# Fitting a minibinder to a restriction endonuclease S subunit

The binder covers a stretch of helices, strands and loops on restriction endonuclease subunit S from Streptococcaceae, where aromatic and aliphatic side chains lie among charged ones.

The target sequence, possibly a single domain: MPKEWQLSTYKYIAKIRNGKEITVDGGEVPVYGSGGIFKWTNEPLFIGESVLFGRKGSIGEPMIASGEFWTVDTMYYTEINKSRTSLKYCYYLSKSLPWDLYKTKTALPSIVGTQIESIKIPLPDKEEQDSITKFLDEKVKNIDNLIFGKQNLITDYESYKKSLIYEYVTGKKQVN

The starting 67-residue minibinder: MSLKEKERRGERGFQYMFMAIQLLILWDLGLTKEEYKEIMRKKVEKLGLKFDEEVFDQAYEIVMALQ

Computed backbone of the complex, before any changes:
């Protein structure tokens, strides 16, 4: 097995932190909600590079924040382990995960931080991650939805399940 | 490394990342390796990329080893 190509879990690249309800309105620090920056405050919740996503509904729409920011109690932010990954790899990886399908397969009303940290992920070494992000940077400029959106994994999963059931019922599927 | 070699490496790495995620999600369907390969080939070609069978074989083995 090439050393460059490995699997790991999300906790290996980031800690998942809860956002907090803001207490002060006004200032120069952006406050992120599920739709992006929606107000400003006077103190950061976190300082650094982070991938943010909603705790409900919008978890599949990650966004990037850098520098000083706040995010609200309906959001997660990540403390990225920069010895293991980069902001961009973490972002593209998070954008590629089928969040709604994880919720469906676990029958959970929402995904909590420890469950996110347990998600199995492809984690090649840093040099390979950088090669992937460079490739994606170029392709995303041109065809954003083609890479991440047009292959609807949820619809594909349901379609393949139906095909498999049909094969067993009609006897077309080989055993083993 | 030349610019073309860097782009080739990045594309192969992306195919690994893409196929590993897909295989992890689709694994409970219990398909054969060849059935998974055909699914991945179609998905990769739909992205406008040339399916890399060696990358698929490695992604499949890595995901299988976790199960």
């Amino acid at each position: 097995m090439p050393k460059e190509w490995q699997l790991s879990t999300y906790k290996y690249i980031a800690k998942i932190r809860n956002g907090k309800e803001i207490t002060v309105d006004g200032g120069e620090v952006p406050v992120y909600g599920s739709g992006g920056i929606f107000k400003w405050t006077n103190e950061p919740l976190f300082i650094g590079e982070s991938v943010l996503f909603g705790r409900k509904g919008s978890i599949g729409e990650p966004m990037i924040a850098s520098g000083e920011f706040w995010t609200v109690d309906t959001m997660y932010y990540t403390e990225i382990n920069k010895s293991r990954t980069s902001l961009k790899y973490c972002y593209y990886l998070s954008k590629s995960l089928p969040w709604d399908l994880y919720k469906t397969k676990t029958a959970l009303p929402s995904i909590v931080g420890t469950q996110i940290e347990s998600i199995k992920i492809p984690l090649p070494d840093k040099e390979e991650q950088d090669s992937i992000t460079k490739f994606l940077d170029e392709k995303v400029k041109n065809i954003d939805n083609l890479i991440f959106g047009k292959q609807n994994l949820i619809t594909d999963y349901e379609s393949y399940k139906k095909s498999l059931i049909y094969e067993y019922v009609t006897g077309k599927k080989q055993v083993n | 490394m030349s610019l073309k070699e860097k782009e080739r490496r990045g594309e192969r790495g992306f195919q690994y990342m893409f196929m590993a995620i897909q295989l992890l999600i689709l694994w409970d369907l219990g398909l054969t390796k060849e059935e998974y390969k055909e699914i991945m080939r179609k998905k990769v070609e739909k992205l406008g990329l040339k399916f890399d069978e060696e990358v698929f074989d490695q992604a499949y083995e890595i995901v299988m080893a976790l199960q």

All structures and outcomes here are computed, not measured. Each candidate alters the running best, initially the starting design, and its changes carry forward only if predicted binding improves.

## Candidate 1

Lys6→Glu + Met17→Trp + Leu31→Tyr is predicted to bind far worse, with no reliable placement on the target. Beforehand, the binder's Met17, in helix 1, rests against target Tyr89 and Pro122, its loop residue Leu31 meets target Leu164, and its Lys6 has no steady partner. Tryptophan may be too bulky, but its effect is not isolated.

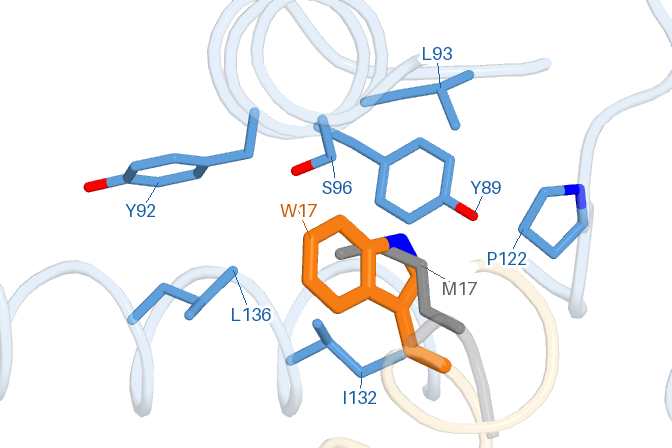
Met17→Trp near target Tyr89 and Pro122, with the old side chain gray, the new one orange and target residues blue. These views use one predicted model apiece and draw its polar contacts as dashes; the text goes by what most predictions agree on, which may be fewer bonds.

## Candidate 2

Phe14→Trp + Met17→Gln + Leu29→Thr leaves computed binding about level. In helix 1, Trp14 keeps target Phe135 and Leu136 while trading Ile147 for Leu146, and Gln17 retains methionine's partners, perhaps because it is similarly long and flexible. In the binder's loop, Thr29 holds target Tyr157 but loses Tyr160 and Lys161.

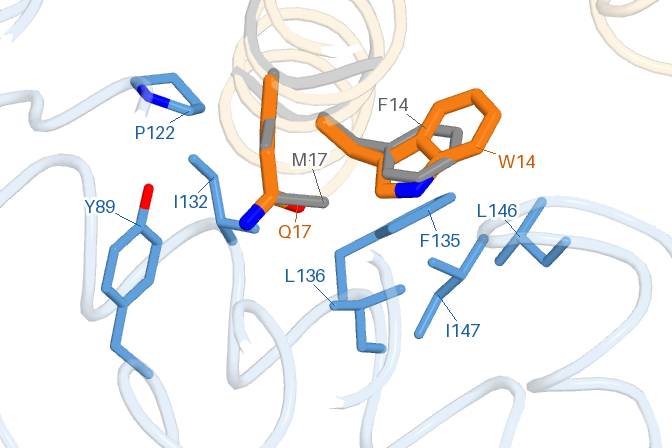
Met17→Gln and Phe14→Trp with target Tyr89, Pro122 and Phe135.

## Candidate 3

With Glu11→Val + Met17→Leu, computed binding goes down and the binder's position becomes uncertain. The original Glu11 lies against target Phe135. Valine is shorter and less suited to a helix, while leucine branches where methionine does not; either could be responsible.

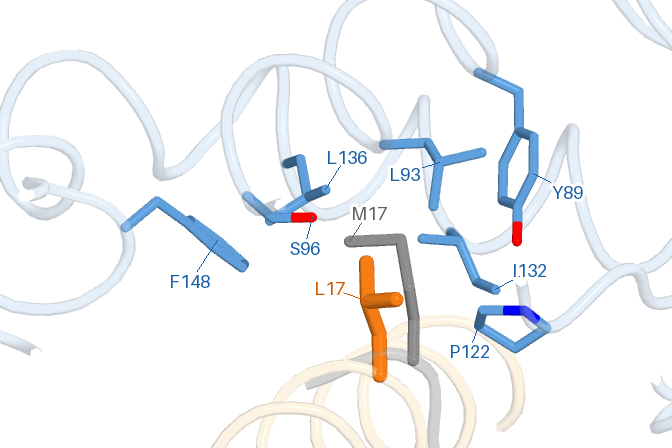
Met17→Leu beside target Tyr89, Leu93 and Pro122.

## Candidate 4

Arg9→Tyr sends computed binding sharply down, leaving no dependable complex. From helix 1, Arg9 forms salt bridges with target Glu127 and Glu128 and leans on Ser131. A neutral ring cannot replace that charge pairing, which probably explains the loss.

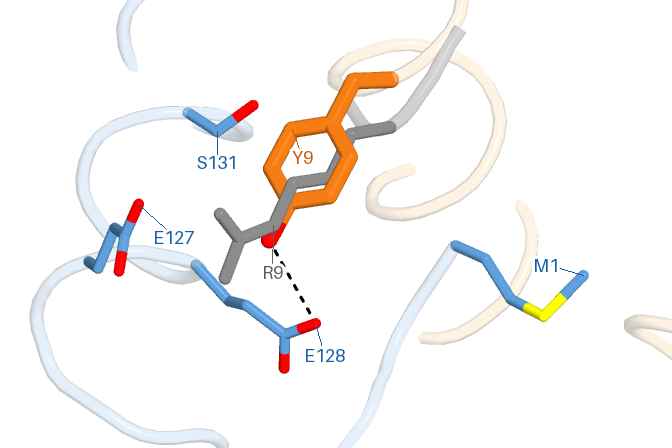
Arg9→Tyr near target Glu127, Glu128 and Ser131.

## Candidate 5

Phe14→Ile + Lys46→Met is predicted to bind worse, and the binder cannot be placed with confidence. Its Lys46, in helix 2, has no stable contact to lose. Suspicion therefore falls on isoleucine, which may cover target Phe135, Leu136 and Ile147 less well than an aromatic ring.

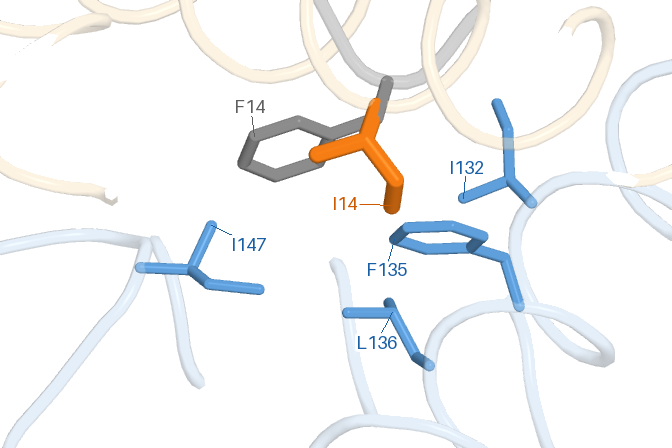
Phe14→Ile beside target Phe135, Leu136 and Ile147.

## Candidate 6

Computed binding falls with Arg9→Met + Glu11→Asp, and no trustworthy arrangement emerges. Methionine lacks the charge that pairs with the target's glutamates, and aspartate has less reach toward target Phe135. Both may contribute.

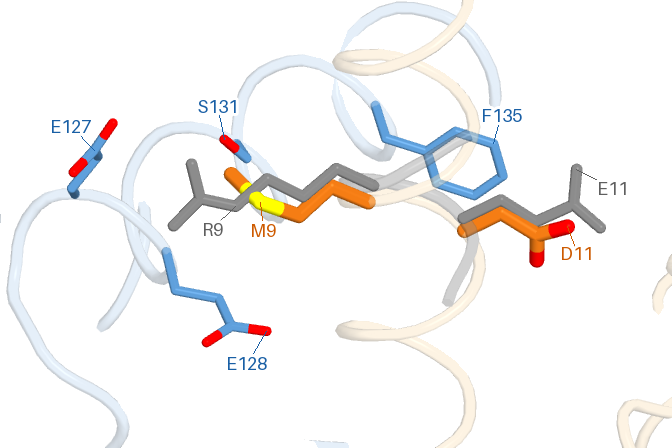
Arg9→Met and Glu11→Asp with target Glu127, Glu128 and Phe135.

## Candidate 7

Gln22→Asn makes little difference to predicted binding. Both amides touch target Leu153 from helix 1, so the shorter one apparently does the same job.

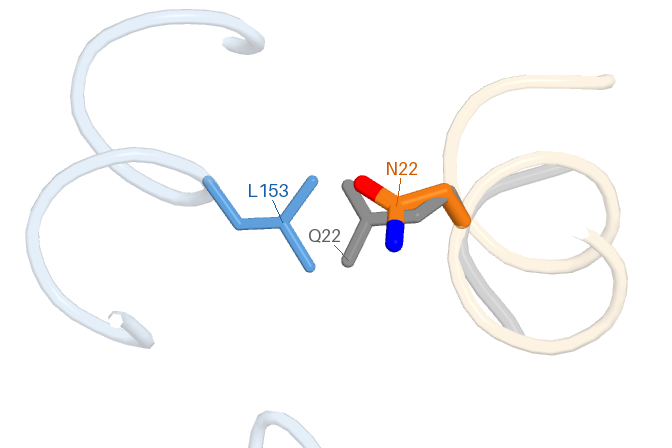
Gln22→Asn next to target Leu153.

## Candidate 8

Gln58→Glu is predicted to bind about as well as the running best. In helix 3, Gln58 rests on target Pro2 and Trp5, whereas glutamate only grazes Trp5. Binder Ile25 also loses a backbone hydrogen bond to target Lys105. These contacts seem to matter little here.

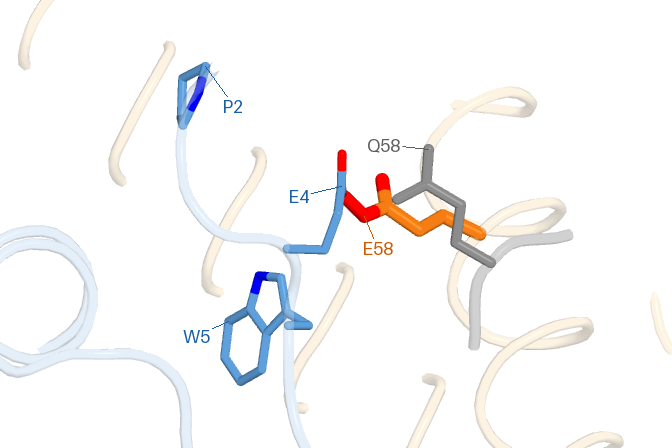
Gln58→Glu near target Pro2, Glu4 and Trp5.

## Candidate 9

Gly10→Ala + Lys46→Arg + Gln58→Glu lowers computed binding and leaves the placement unresolved. Glu58 is tolerated alone, and Lys46 has no steady partner. Binder Gly10, however, skims target Ser131, Ile132 and Phe135, where even an added methyl group may crowd helix 1.

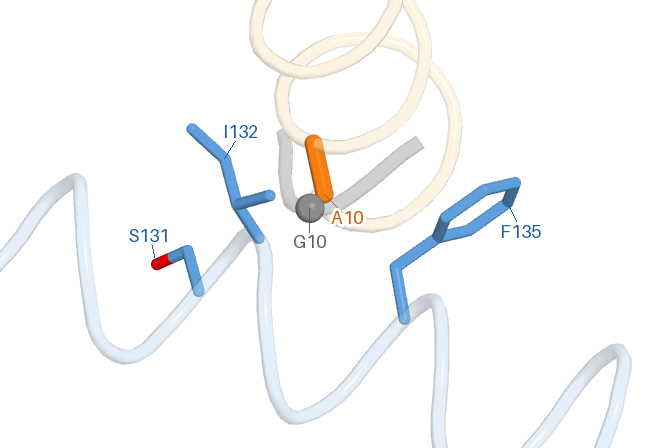
Gly10→Ala beside target Ser131, Ile132 and Phe135.

## Candidate 10

Tyr16→Glu + Leu49→Tyr is predicted to bind worse, with no convincing fit. In helix 1, Tyr16 lies against target Trp5 and Pro122 and hydrogen-bonds to the backbone of target Gln6. The binder's loop residue Leu49 meets target Phe135. Disturbing either patch could account for the result.

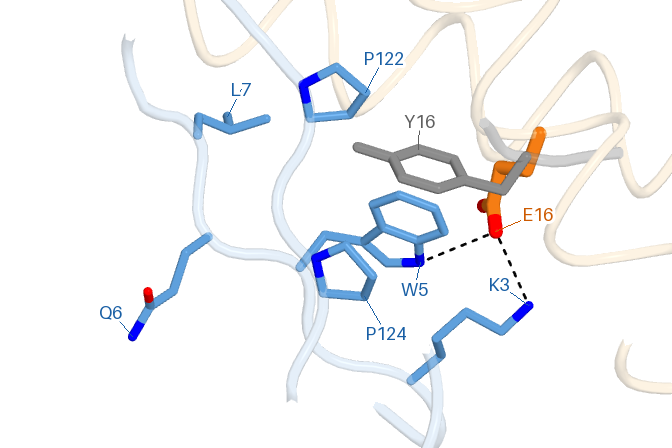
Tyr16→Glu with target Trp5, Gln6 and Pro122.

## Candidate 11

With Arg9→Leu + Lys46→Ile + Leu49→Phe, computed binding drops and the complex is poorly defined. Losing arginine's salt bridges is again a plausible cause, although the other changes, including a larger side chain beside target Phe135, cannot be excluded.

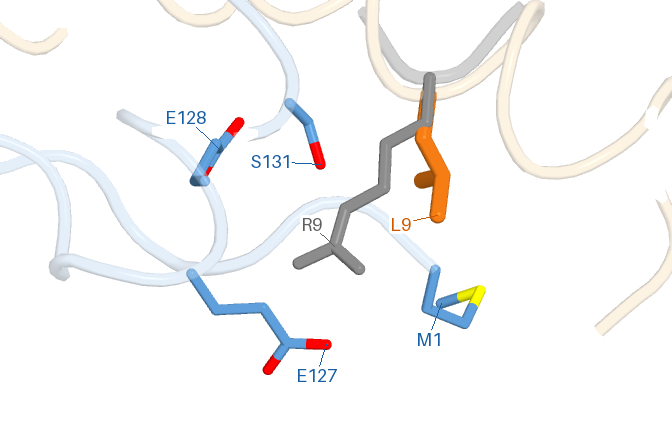
Arg9→Leu near target Glu127 and Glu128.

## Candidate 12

Gly13→Phe is predicted to bind far worse, and no reliable placement remains. Gly13, in helix 1, just brushes target Trp5, Glu128 and Ile132. Such light contact probably reflects a close approach with no room for a ring.

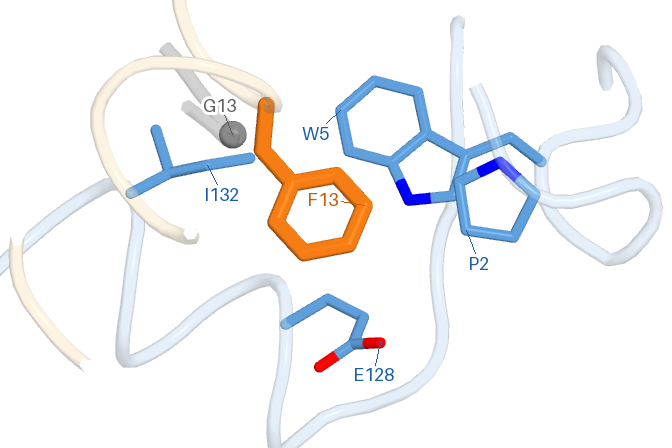
Gly13→Phe among target Trp5, Glu128 and Ile132.

## Candidate 13

Computed binding goes down steeply with Glu11→Ser + Met17→Ile, leaving the new contacts uncertain. Serine may be too short to reach target Phe135. Isoleucine, branched near the backbone, may fit poorly against target Tyr89 and Pro122. The two effects cannot be separated.

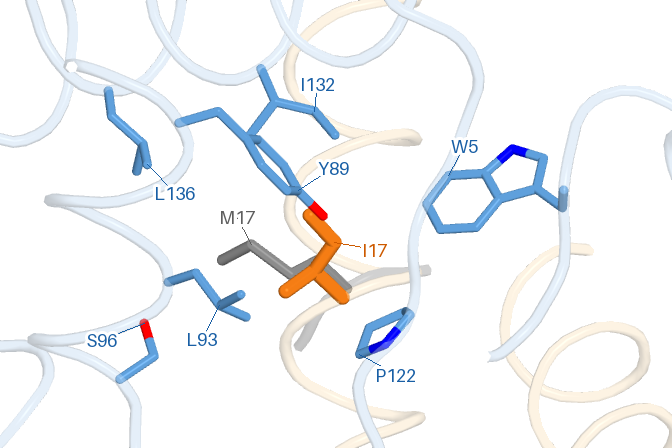
Met17→Ile beside target Tyr89, Pro122 and Ile132.

## Candidate 14

Arg12→Lys leaves predicted binding essentially unchanged. Both side chains are positive and only graze target Trp5 from helix 1. The starting design remains the running best.

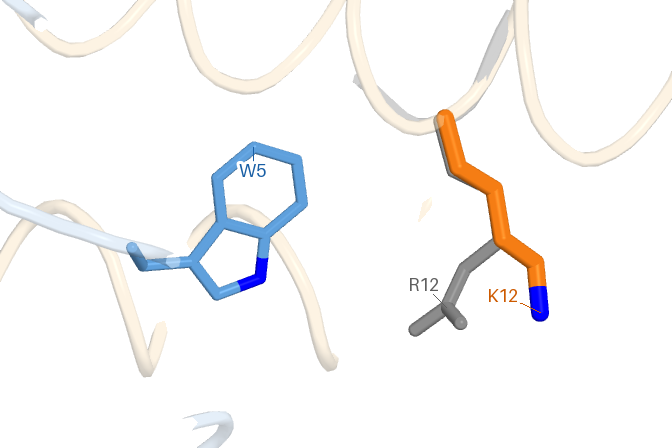
Arg12→Lys next to target Trp5.

## Candidate 15

Ile62→Met is predicted to bind far better and becomes the running best. In helix 3, Ile62 touches target Met1, Trp5 and Leu7, while methionine keeps only Met1, so local contacts do not explain the gain.

The binder also shifts. Its Glu7 reaches target Phe135, its Gly10 makes a backbone hydrogen bond to target Ser131, and its Phe14 exchanges target Ile147 for Ile132. Its Tyr16 lets go of target Gln6 and Pro122. Flexible methionine may allow helix 1 to settle more favorably.

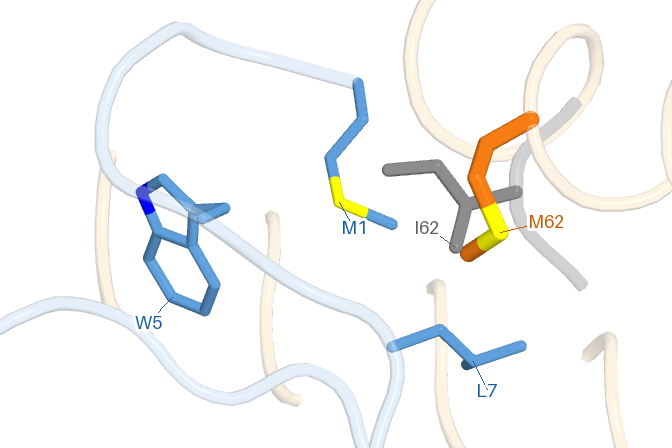
Ile62→Met with target Met1, Trp5 and Leu7.

## Candidate 16

Computed binding goes up with Ile21→Thr + Gln22→Trp, and both helix 1 changes carry forward. Isoleucine's packing against target Leu93 and Pro122 gives way to light contact from threonine. Trp22 keeps the hydrogen bond that Gln22 now makes to the backbone of target Ser96, and adds packing against target Pro98 and Asp156. The broad ring may supply the gain, but neither change is tested alone.

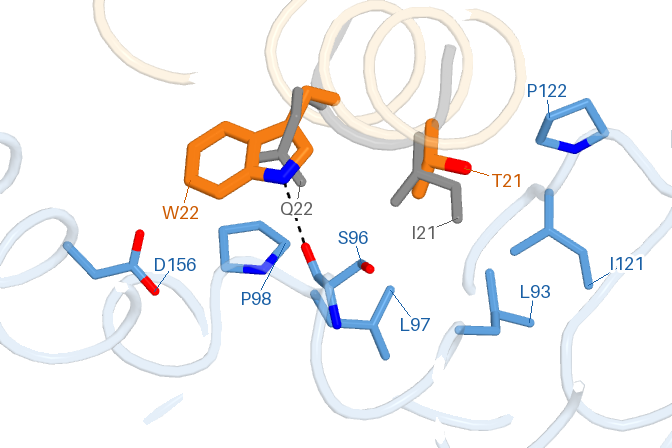
Ile21→Thr and Gln22→Trp near target Ser96, Pro98 and Pro122.

## Candidate 17

Thr21→Val is predicted to bind far worse, so threonine stays. Valine settles against target Pro122, but the binder moves. Its Trp22 gains target Leu153 while losing the hydrogen bond to Ser96, and its Phe18 and Ile25 leave target Ser96 and Ile119, respectively. Because valine and threonine are similar in shape, the hydroxyl may matter in this background, although no hydrogen bond from it to the target is seen.

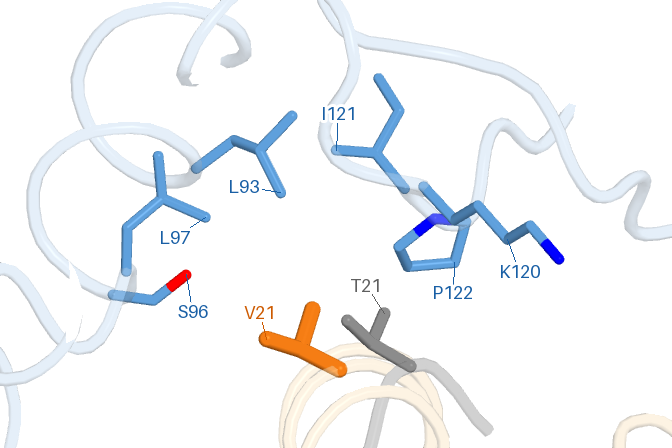
Thr21→Val beside target Leu93, Leu97 and Pro122.

## Candidate 18

Tyr16→Lys + Lys42→Arg + Leu66→Asp raises computed binding and becomes the running best. Binder Lys16 keeps target Trp5 but loses Pro2. In helix 3, Asp66 touches target Leu7 as leucine does, and position 42, in helix 2, still lacks a steady partner.

The binder shifts again, bringing its Met17 onto target Tyr89 and Ile132 and its Thr21 onto target Leu97. Its Phe18 and Trp22 lose target Ser96, and its Ile25 loses target Pro98. Closer packing around Met17 may help, but no single change can be credited.

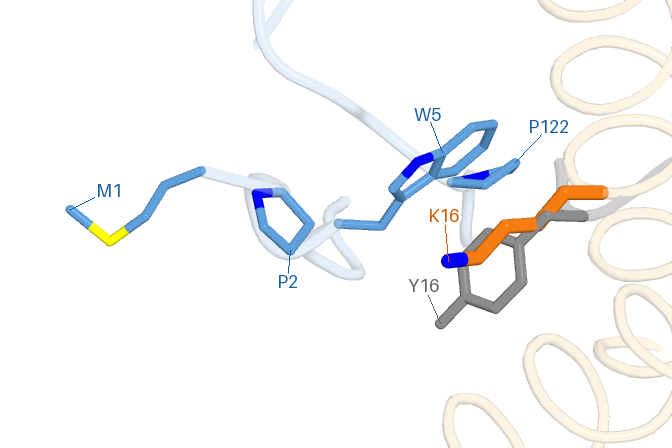
Tyr16→Lys near target Pro2 and Trp5.

## What the predictions favor

The best design overall carries Tyr16→Lys + Ile21→Thr + Gln22→Trp + Lys42→Arg + Ile62→Met + Leu66→Asp and is predicted to bind far better than the start, with a confidently modelled interface.

Its sequence: MSLKEKERRGERGFQKMFMATWLLILWDLGLTKEEYKEIMRRKVEKLGLKFDEEVFDQAYEMVMADQ

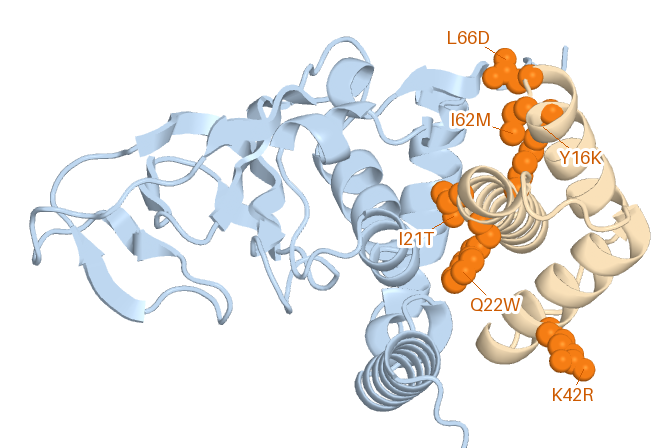
The final complex, with the target pale blue, the binder pale orange and side chains that differ from the start as orange spheres.

Binder helix 1 carries most of the interface. The predictions favor arginine at position 9 opposite target Glu127 and Glu128, and an aromatic ring at 14 against target Phe135 and Leu136. Position 17 appears to suit a long, flexible side chain beside target Tyr89 and Pro122, although the evidence for 14 and 17 comes from combined changes.

Further along, they favor threonine at 21 together with tryptophan at 22, over target Leu97 and Pro98. Binder Leu24 and Ile25 add hydrophobic packing and Asp28 pairs with target Lys105, though none of these is varied. In helix 3, methionine is preferred to isoleucine at 62, beside the target's N-terminal segment.

The predictions argue against removing the positive charge at binder position 9, adding bulk at Gly13 and possibly Gly10, placing bulky or branched hydrophobic residues at 17, or exchanging Thr21 for valine.